# A nanobody against a GCN5-related N-acetyltransferase

A lone tryptophan sits on a helix of the target, a GCN5-related N-acetyltransferase from the Terrabacteria group. Beside it, strands present a proline and a leucine, and neighbouring loops offer backbone groups for hydrogen bonding. All structures and outcomes here are computed predictions, not laboratory measurements.

Target sequence: MEHLTLRPASLSDASAIARLMEQLGYPTETQEMEERLTGLLSQSDYQTLVAERNRRIVGMIGLHVGHSYEKNGVYGQIVALVVEQAHQGQHIGSSLVAEGERWLKTRGVQIIIVNSGMHRQAAHRFYEHLGYQATGIRLVKTFA

Starting nanobody: EVQLVESGGGLVQAGGSLRLSCVASGINIKNKQMAWYRQPPGNERDWVATIKGETTFYADSVKGRFTVSRDNAKNTLYLQMNSLEPEDTATYYCWDELRAIWGQGTLVTVSS

Predicted structure:
Amino acid sequence: MEHLTLRPASLSDASAIARLMEQLGYPTETQEMEERLTGLLSQSDYQTLVAERNRRIVGMIGLHVGHSYEKNGVYGQIVALVVEQAHQGQHIGSSLVAEGERWLKTRGVQIIIVNSGMHRQAAHRFYEHLGYQATGIRLVKTFA
Amino acid sequence: EVQLVESGGGLVQAGGSLRLSCVASGINIKNKQMAWYRQPPGNERDWVATIKGETTFYADSVKGRFTVSRDNAKNTLYLQMNSLEPEDTATYYCWDELRAIWGQGTLVTVSS
């Protein structure tokens, strides 16, 4: 098994993350991703982790800590998870989730919501294997 | 005008310890995401450790042996390196993630 490095993203990862966003269905230029990362990297409630193998970024996870209206405290969100297609099936996704969960726990999070709407059945089985339960339907509205 | 200056490197026997410093000028490192990288002889730079706010992250090869920290009053990033091994021999660099700038590096040589 080749060594996998999980680390916080840096601005220099913008091109690789843009490529991953395109795979996820969100066409993204490098400079757009640089702008997004500048905002994300500066905020304490967000964390972006990348998975690197052979000096190539092969996956990423985006994490957010939010405040609950329904109960005192914070909750966590996985707001993006993508593994480069050629590297899927090698436990990269579960490794990213595990590291993300560790970070969320250090922030006092006890409940994690996954906001991934991609890859319907495979994504549900992946998260269910990691102990997540489906509890609702995601609704989206786009303004013109 | 922005500078990162590493210091504290040197020759050390295996099992020894060193503390690296990175003094920043022209920027304020308080609570920012800062990192240490290292470049072994003849190789590319490898990630070592990152600090953001109070949270730290470490490469597997150094976890439990190295500690990253900072002193906001001195605008200085530190890397405490314990239980050094010959494989830790490298030039160590301080890195500012948002400004994408490197320091000049400080050489650490660990002899067996």
């Amino acid at each position: 098994m080749e060594h996998l490095t999980l680390r916080p993203a840096s601005l220099s990862d913008a091109s690789a993350i843009a490529r991953l966003m395109e795979q996820l269905g969100y066409p993204t230029e490098t400079q757009e991703m640089e702008e997004r990362l500048t905002g994300l990297l500066s905020q304490s409630d967000y964390q972006t982790l990348v998975a690197e193998r052979n000096r190539r970024i092969v996956g990423m996870i985006g994490l957010h800590v939010g405040h609950s209206y329904e109960k005192n405290g914070v909750y966590g969100q996985i707001v993006a998870l993508v593994v480069e297609q050629a590297h899927q099936g090698q436990h990269i996704g579960s490794s990213l989730v595990a590291e993300g969960e560790r970070w969320l726990k250090t922030r006092g999070v006890q409940i994690i919501i996954v906001n991934s709407g991609m890859h319907r059945q495979a994504a549900h089985r992946f998260y269910e294997h990691l102990g997540y339960q489906a509890t609702g339907i995601r609704l989206v509205k786009t303004f013109a | 005008e922005v500078q990162l200056v590493e210091s504290g490197g040197g020759l050390v026997q295996a099992g020894g310890s060193l503390r690296l410093s990175c003094v920043a000028s022209g920027i304020n490192i308080k609570n920012k995401q800062m990192a240490w990288y290292r470049q072994p002889p003849g190789n590319e730079r490898d990630w070592v450790a990152t600090i953001k706010g109070e949270t730290t992250f470490y490469a597997d090869s150094v976890k439990g042996r190295f500690t990253v920290s900072r002193d906001n009053a001195k605008n200085t990033l530190y890397l405490q390196m314990n239980s050094l091994e010959p494989e830790d021999t490298a030039t160590y660099y301080c890195w500012d993630e948002l400004r994408a700038i490197w320091g000049q590096g400080t050489l650490v040589t660990v002899s067996s």

Residues are numbered sequentially along each chain, not by an antibody scheme. Each variant is compared with the reference, the best design so far. Substitutions are always in the binder, whose variable loops are called CDR1, CDR2 and CDR3.

## 1. T50->W, T55->L and F57->K

In CDR2, T50 rests against target P8, T55 against target W103, and F57 against target P8, Q47, L49 and W103. The variant ranks far lower than the start and has no reliable pose. Lysine may be costly in this largely nonpolar patch, and tryptophan may crowd it, but the effects cannot be separated.

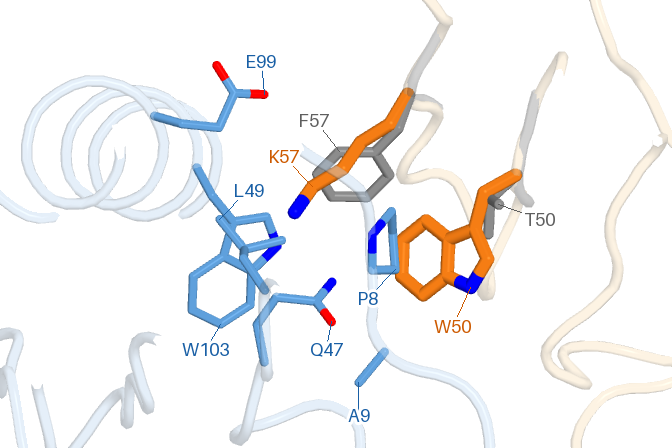
F57->K and T50->W overlaid on the reference pose near target P8, L49 and W103, with old side chains gray, new ones orange and target residues blue. In every panel, a dashed line is a polar contact in that particular model; only those that persist from model to model count as bonds in the text.

## 2. E97->D

E97, in CDR3, lies against target S10 and hydrogen-bonds to it. Shortening it to aspartate is predicted to boost binding greatly, and this variant becomes the reference.

D97 still touches target S10, and its backbone now hydrogen-bonds to that of target L11. Binder W95 also meets target S10. Keeping the charge while removing a methylene group may let CDR3 settle closer.

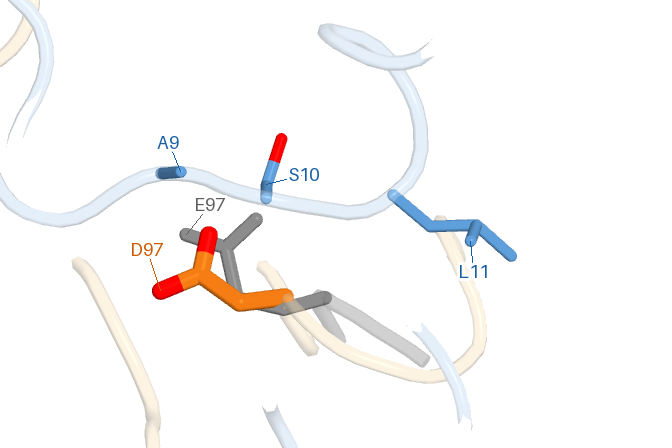
E97->D beside target A9, S10 and L11.

## 3. D97->I and L98->F

D97 contacts target S10 and L11, while L98 leans on the target's helical T38 and L41. Replacing both ranks far lower, and the binder cannot be placed with confidence. The lost charge, isoleucine's branching or phenylalanine's bulk could each be responsible.

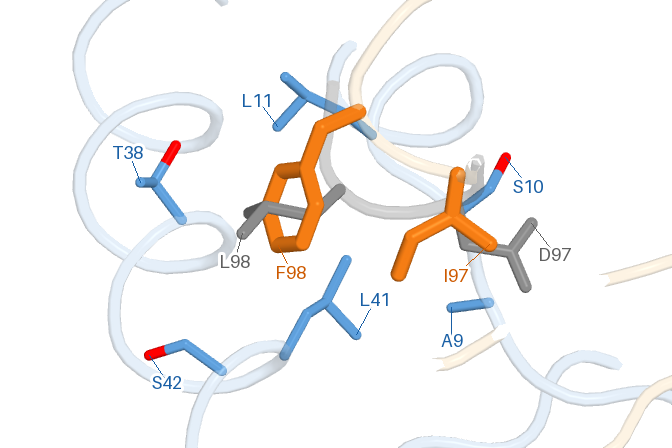
D97->I and L98->F near target S10, L11, T38 and L41.

## 4. K52->L and F57->A

K52, in CDR2, hydrogen-bonds to the backbone of target Q43 and Y46, and F57 covers the patch around target P8. This pair of substitutions is predicted to diminish binding sharply, and no dependable pose emerges. Leucine's side chain cannot donate hydrogen bonds, and alanine covers far less surface than a ring, so either loss may matter.

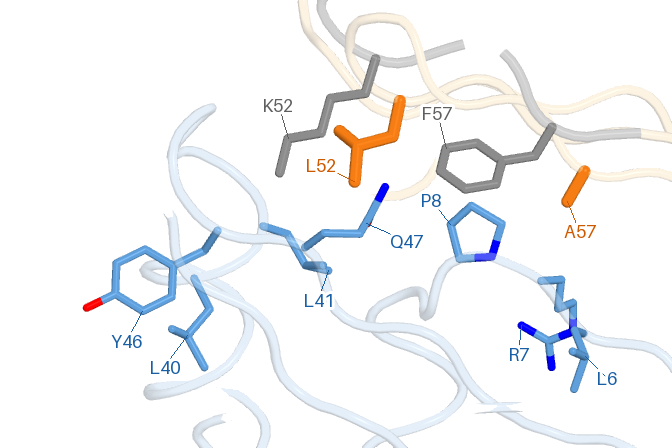
F57->A and K52->L with target P8, L41, Y46 and Q47.

## 5. Q33->E and K52->G

Both original residues hydrogen-bond to target backbone: Q33, in CDR1, at A9, and K52 at Q43 and Y46. The variant ranks far lower, with its placement uncertain. Backbone carbonyls pair with donors, and neither new side chain supplies one, which plausibly explains the joint result.

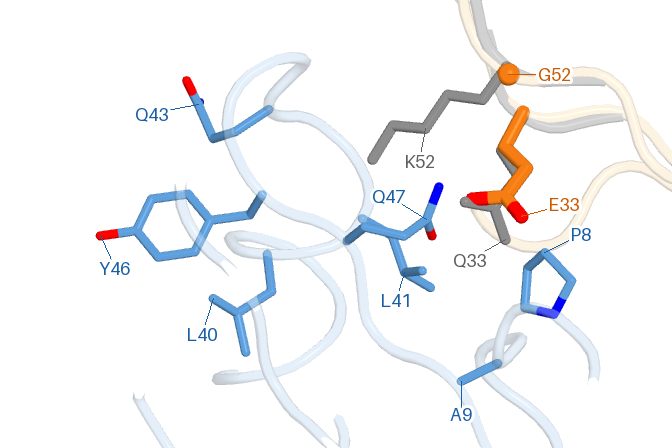
Q33->E and K52->G overlaid on the reference pose near target A9, Q43 and Y46.

## 6. Q33->L and F57->W

Q33 bonds to the backbone of target A9, and F57 nestles among target P8, Q47, L49 and W103. A large drop in binding is predicted, with no trustworthy pose to inspect. Leucine gives up a polar group and tryptophan may be too large, but neither is tested alone.

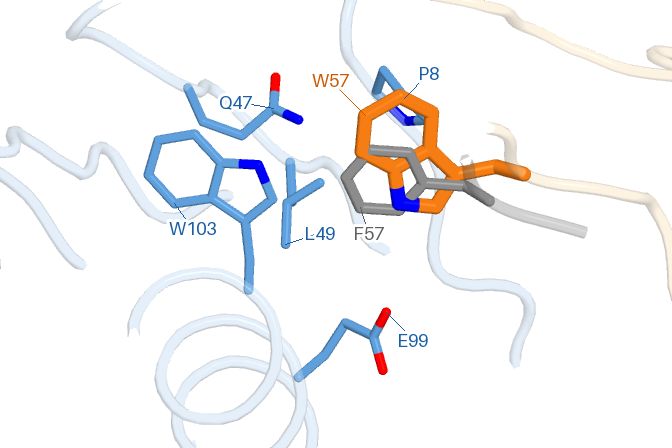
F57->W among target P8, Q47, L49 and W103.

## 7. T55->S and F57->L

T55 and F57 both touch target W103, with F57 also reaching target P8, Q47 and L49. This variant ranks lower.

S55 forms a hydrogen bond to target W103, while L57 contacts target R7 and P8 and lets go of Q47, L49 and W103. Leucine may be unable to span the patch as a flat ring does, although the serine's share in the outcome is unknown.

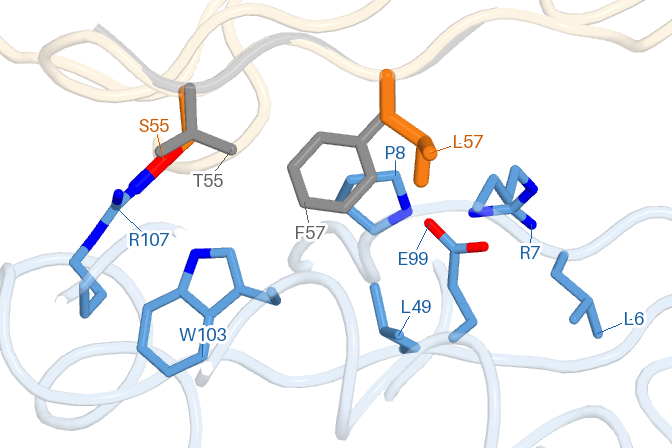
F57->L and T55->S near target R7, P8, L49 and W103.

## 8. T50->W, F57->D and A100->W

T50 and F57 share target P8, whereas A100, in CDR3, has no steady partner. Together the substitutions are predicted to diminish binding greatly, and the pose is unresolved. A carboxylate in the nonpolar patch is a likely liability, though either tryptophan could also obstruct the fit.

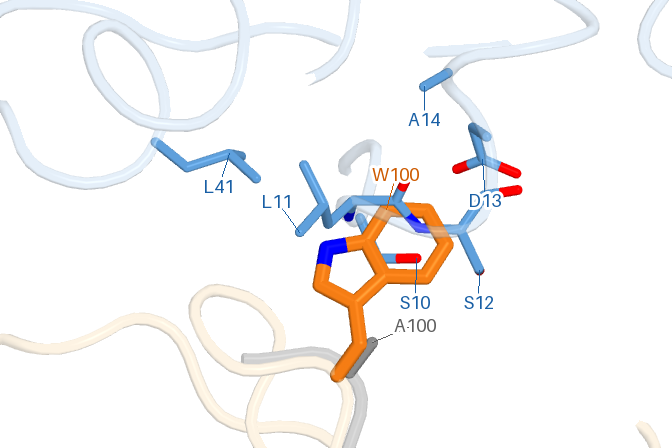
A100->W overlaid on the reference pose near target S10, L11 and S12.

## 9. T55->A and F57->K

T55 sits against target W103, and F57 spans target P8, Q47, L49 and W103. The variant ranks far lower and lacks a convincing pose. It shares K57 with variant 1, suggesting that charge is unwelcome here, but both variants also alter position 55.

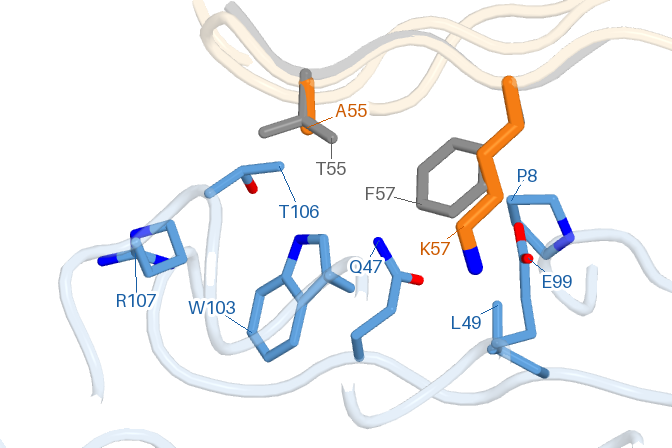
F57->K and T55->A overlaid on the reference pose near target P8, L49 and W103.

## 10. D97->E and L98->M

D97 meets target S10 and L11, and L98 meets target T38 and L41. Predicted binding falls steeply.

E97 keeps the aspartate's contacts and adds a hydrogen bond to target S10, and M98 keeps the leucine's partners, but binder W95 leaves target S10. Reversing the substitution of variant 2 could account for the fall, so methionine's effect remains unclear.

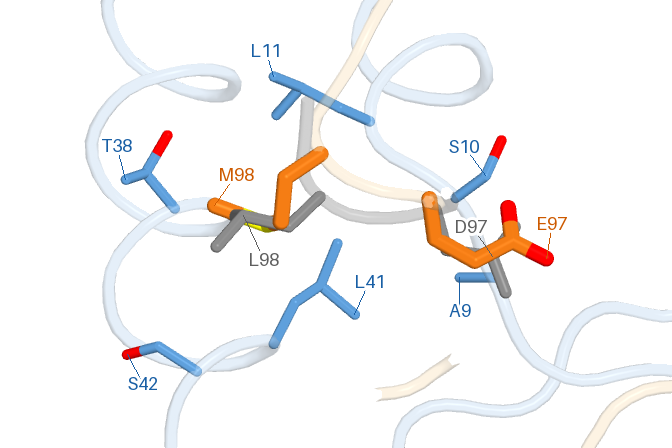
D97->E and L98->M beside target S10, L11, T38 and L41.

## 11. D97->Q

The aspartate beside target S10 and L11 becomes a longer, neutral amide. The result ranks lower.

Q97 retains the backbone bond to target L11 and reaches target L41, touching it and bonding to its backbone. Neither it nor binder W95 now rests on target S10. The new contacts apparently do not repay the loss of the short acid.

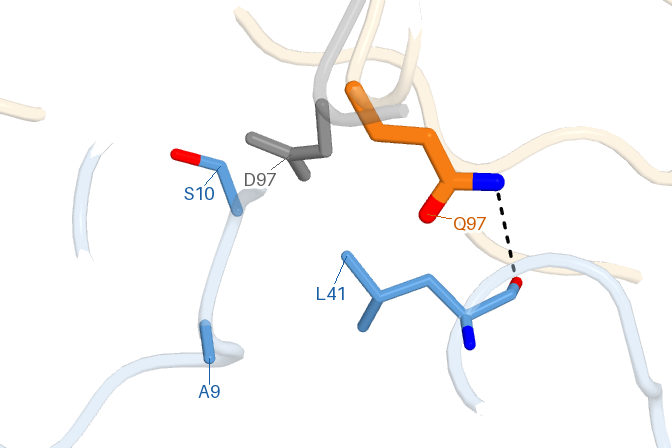
D97->Q with target A9, S10 and L41.

## 12. D97->L

Leucine puts a nonpolar side chain of similar shape where D97 touches target S10. It is predicted to diminish binding markedly.

L97 preserves the contacts with target S10 and L11. However, binder W95 loses target S10, and binder Q33 moves its hydrogen bond from the backbone of target A9 to that of L41. Shape alone seems insufficient to hold the surrounding arrangement.

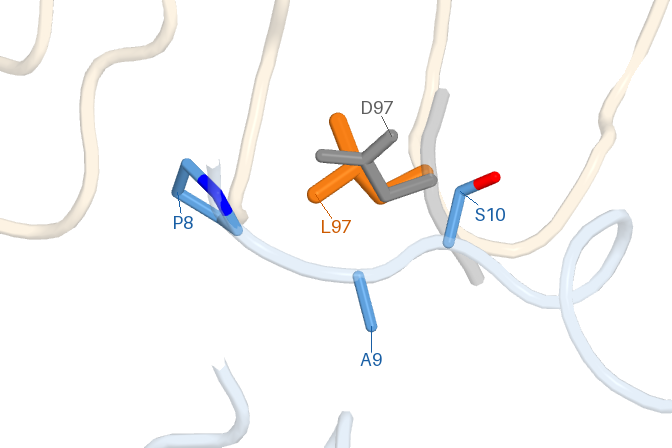
D97->L next to target P8, A9 and S10.

## 13. F57->Y

Tyrosine adds a hydroxyl to the ring lying against target P8, Q47, L49 and W103. This variant ranks far lower.

Y57 stays on target P8 and L49 and hydrogen-bonds to Q47, but loses W103. In CDR3, binder W95 parts from target S10, and binder L98 from target L41. Accommodating the hydroxyl may shift the whole binder, which would imply a closely fitted site.

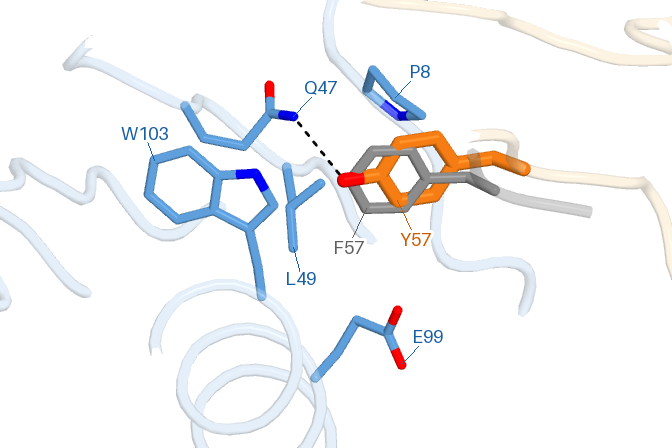
F57->Y among target P8, Q47, L49 and W103.

## 14. D97->N

Asparagine is about the size of D97, which contacts target S10 and L11, but carries no charge. The swap is predicted to diminish binding substantially.

N97 keeps both contacts, yet binder W95 loses target S10 and binder L98 loses target T38. Read alongside the glutamate comparison in variant 2, this suggests that both charge and short length matter.

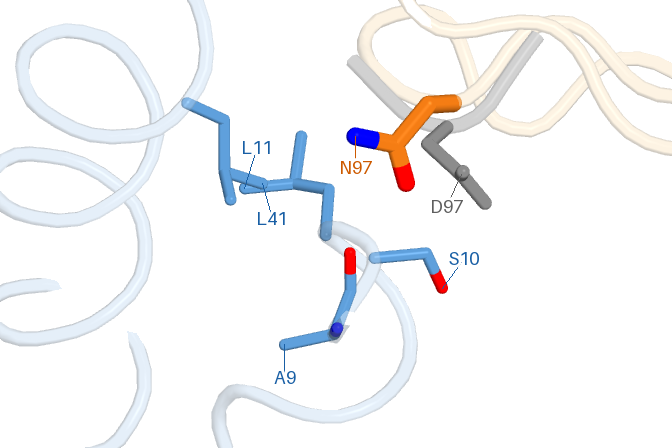
D97->N near target S10, L11 and L41.

## 15. D97->H

An imidazole ring replaces the carboxylate beside target S10 and L11. The variant ranks far lower, so the reference still carries only E97->D.

H97 keeps those contacts, also touches target L41 and bonds to its backbone. As with asparagine, binder W95 and L98 lose target S10 and T38 respectively. A residue can gain partners while apparently unsettling its neighbours.

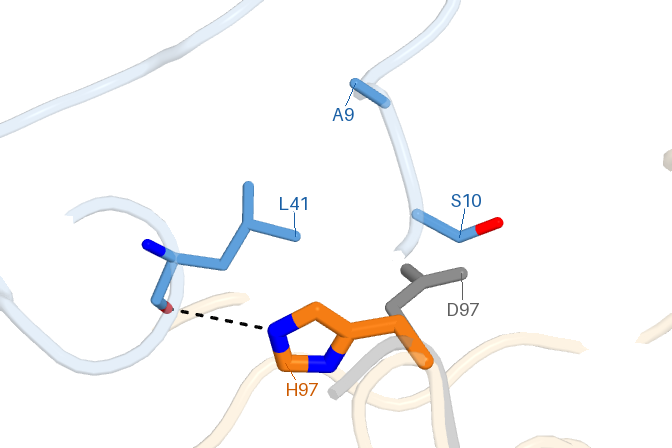
D97->H with target A9, S10 and L41.

## 16. N31->G and T55->S

N31, in CDR1, makes no lasting target contact, and T55 leans on target W103. The variant ranks higher, and both substitutions enter the reference.

G31 likewise has no steady partner, while S55 hydrogen-bonds to target W103 as in variant 7, this time with F57 intact. That bond may help, or glycine may relax CDR1; the pairing cannot tell us which.

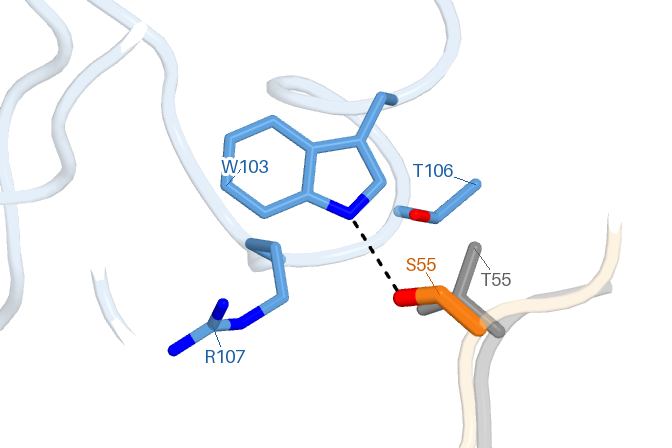
T55->S beside target W103, T106 and R107.

## 17. M34->I, G53->A and A100->L

M34 in CDR1, G53 in CDR2 and A100 in CDR3 all lack steady target contacts. Changing them together is predicted to boost binding, and all are kept.

L100 lies against target L11 and S12, A53 only grazes target S44, and I34 has no regular partner. Binder K52 gains a hydrogen bond to the backbone of target L40. Added nonpolar contact from L100 is a plausible contributor, but no substitution is isolated. Binder W95 loses target S10 despite the improvement, so that contact alone is unlikely to explain the preference for D97.

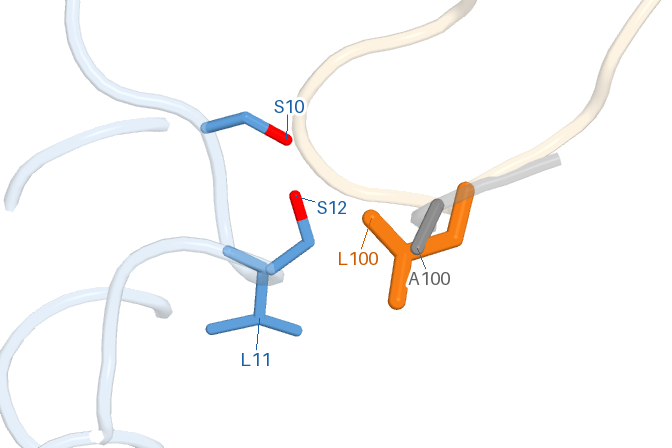
A100->L near target S10, L11 and S12.

## What this target wants from a binder

The best design overall is variant 17, carrying N31->G, M34->I, G53->A, T55->S, E97->D and A100->L. It ranks far higher than the start, and its interface is confidently predicted.

Final sequence: EVQLVESGGGLVQAGGSLRLSCVASGINIKGKQIAWYRQPPGNERDWVATIKAESTFYADSVKGRFTVSRDNAKNTLYLQMNSLEPEDTATYYCWDDLRLIWGQGTLVTVSS

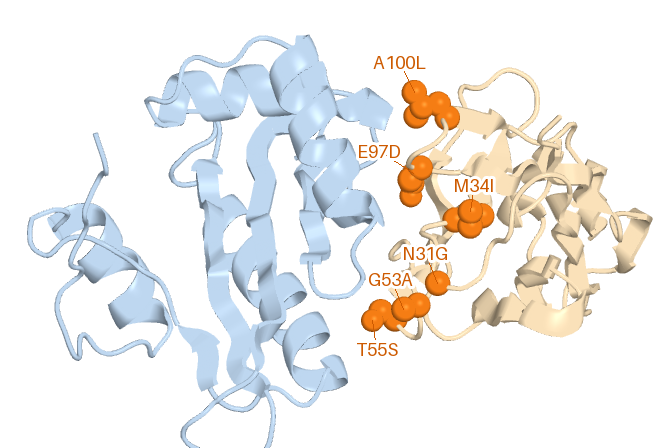
The whole final complex, with the target pale blue, the binder pale orange and side chains that differ from the start as orange spheres.

In CDR2, the predictions favor phenylalanine at 57, spanning target P8, Q47, L49 and W103. Small hydroxyl-bearing residues accompany it: T50 on target P8, and S55 bonded to target W103. They also favor keeping hydrogen-bond donors facing the target backbone, with Q33 at target A9 and K52 at target L40, L41, Q43 and Y46, though these donors are only tested in combinations.

In CDR3, the clearest preference is a short acid, aspartate, at 97 beside target S10 and L11; the contacts do not fully explain why its charge helps. The favored design places leucines nearby, L98 on target T38 and L41, and L100 on target L11 and S12.

Other modelled contacts go untested. Framework W47 lies along target T5 to P8, binder E44 and D46 form salt bridges with target R55, and binder D60 touches target H3. The backbones of binder R45 and T56 bond to target R55 and R102 respectively.

The predictions argue against tyrosine at 57 and against longer or neutral residues at 97. With less certainty, since the substitutions come in groups, they also disfavor charged, smaller or bulkier residues at 57, tryptophan at 50, and removal of the donors at 33 and 52.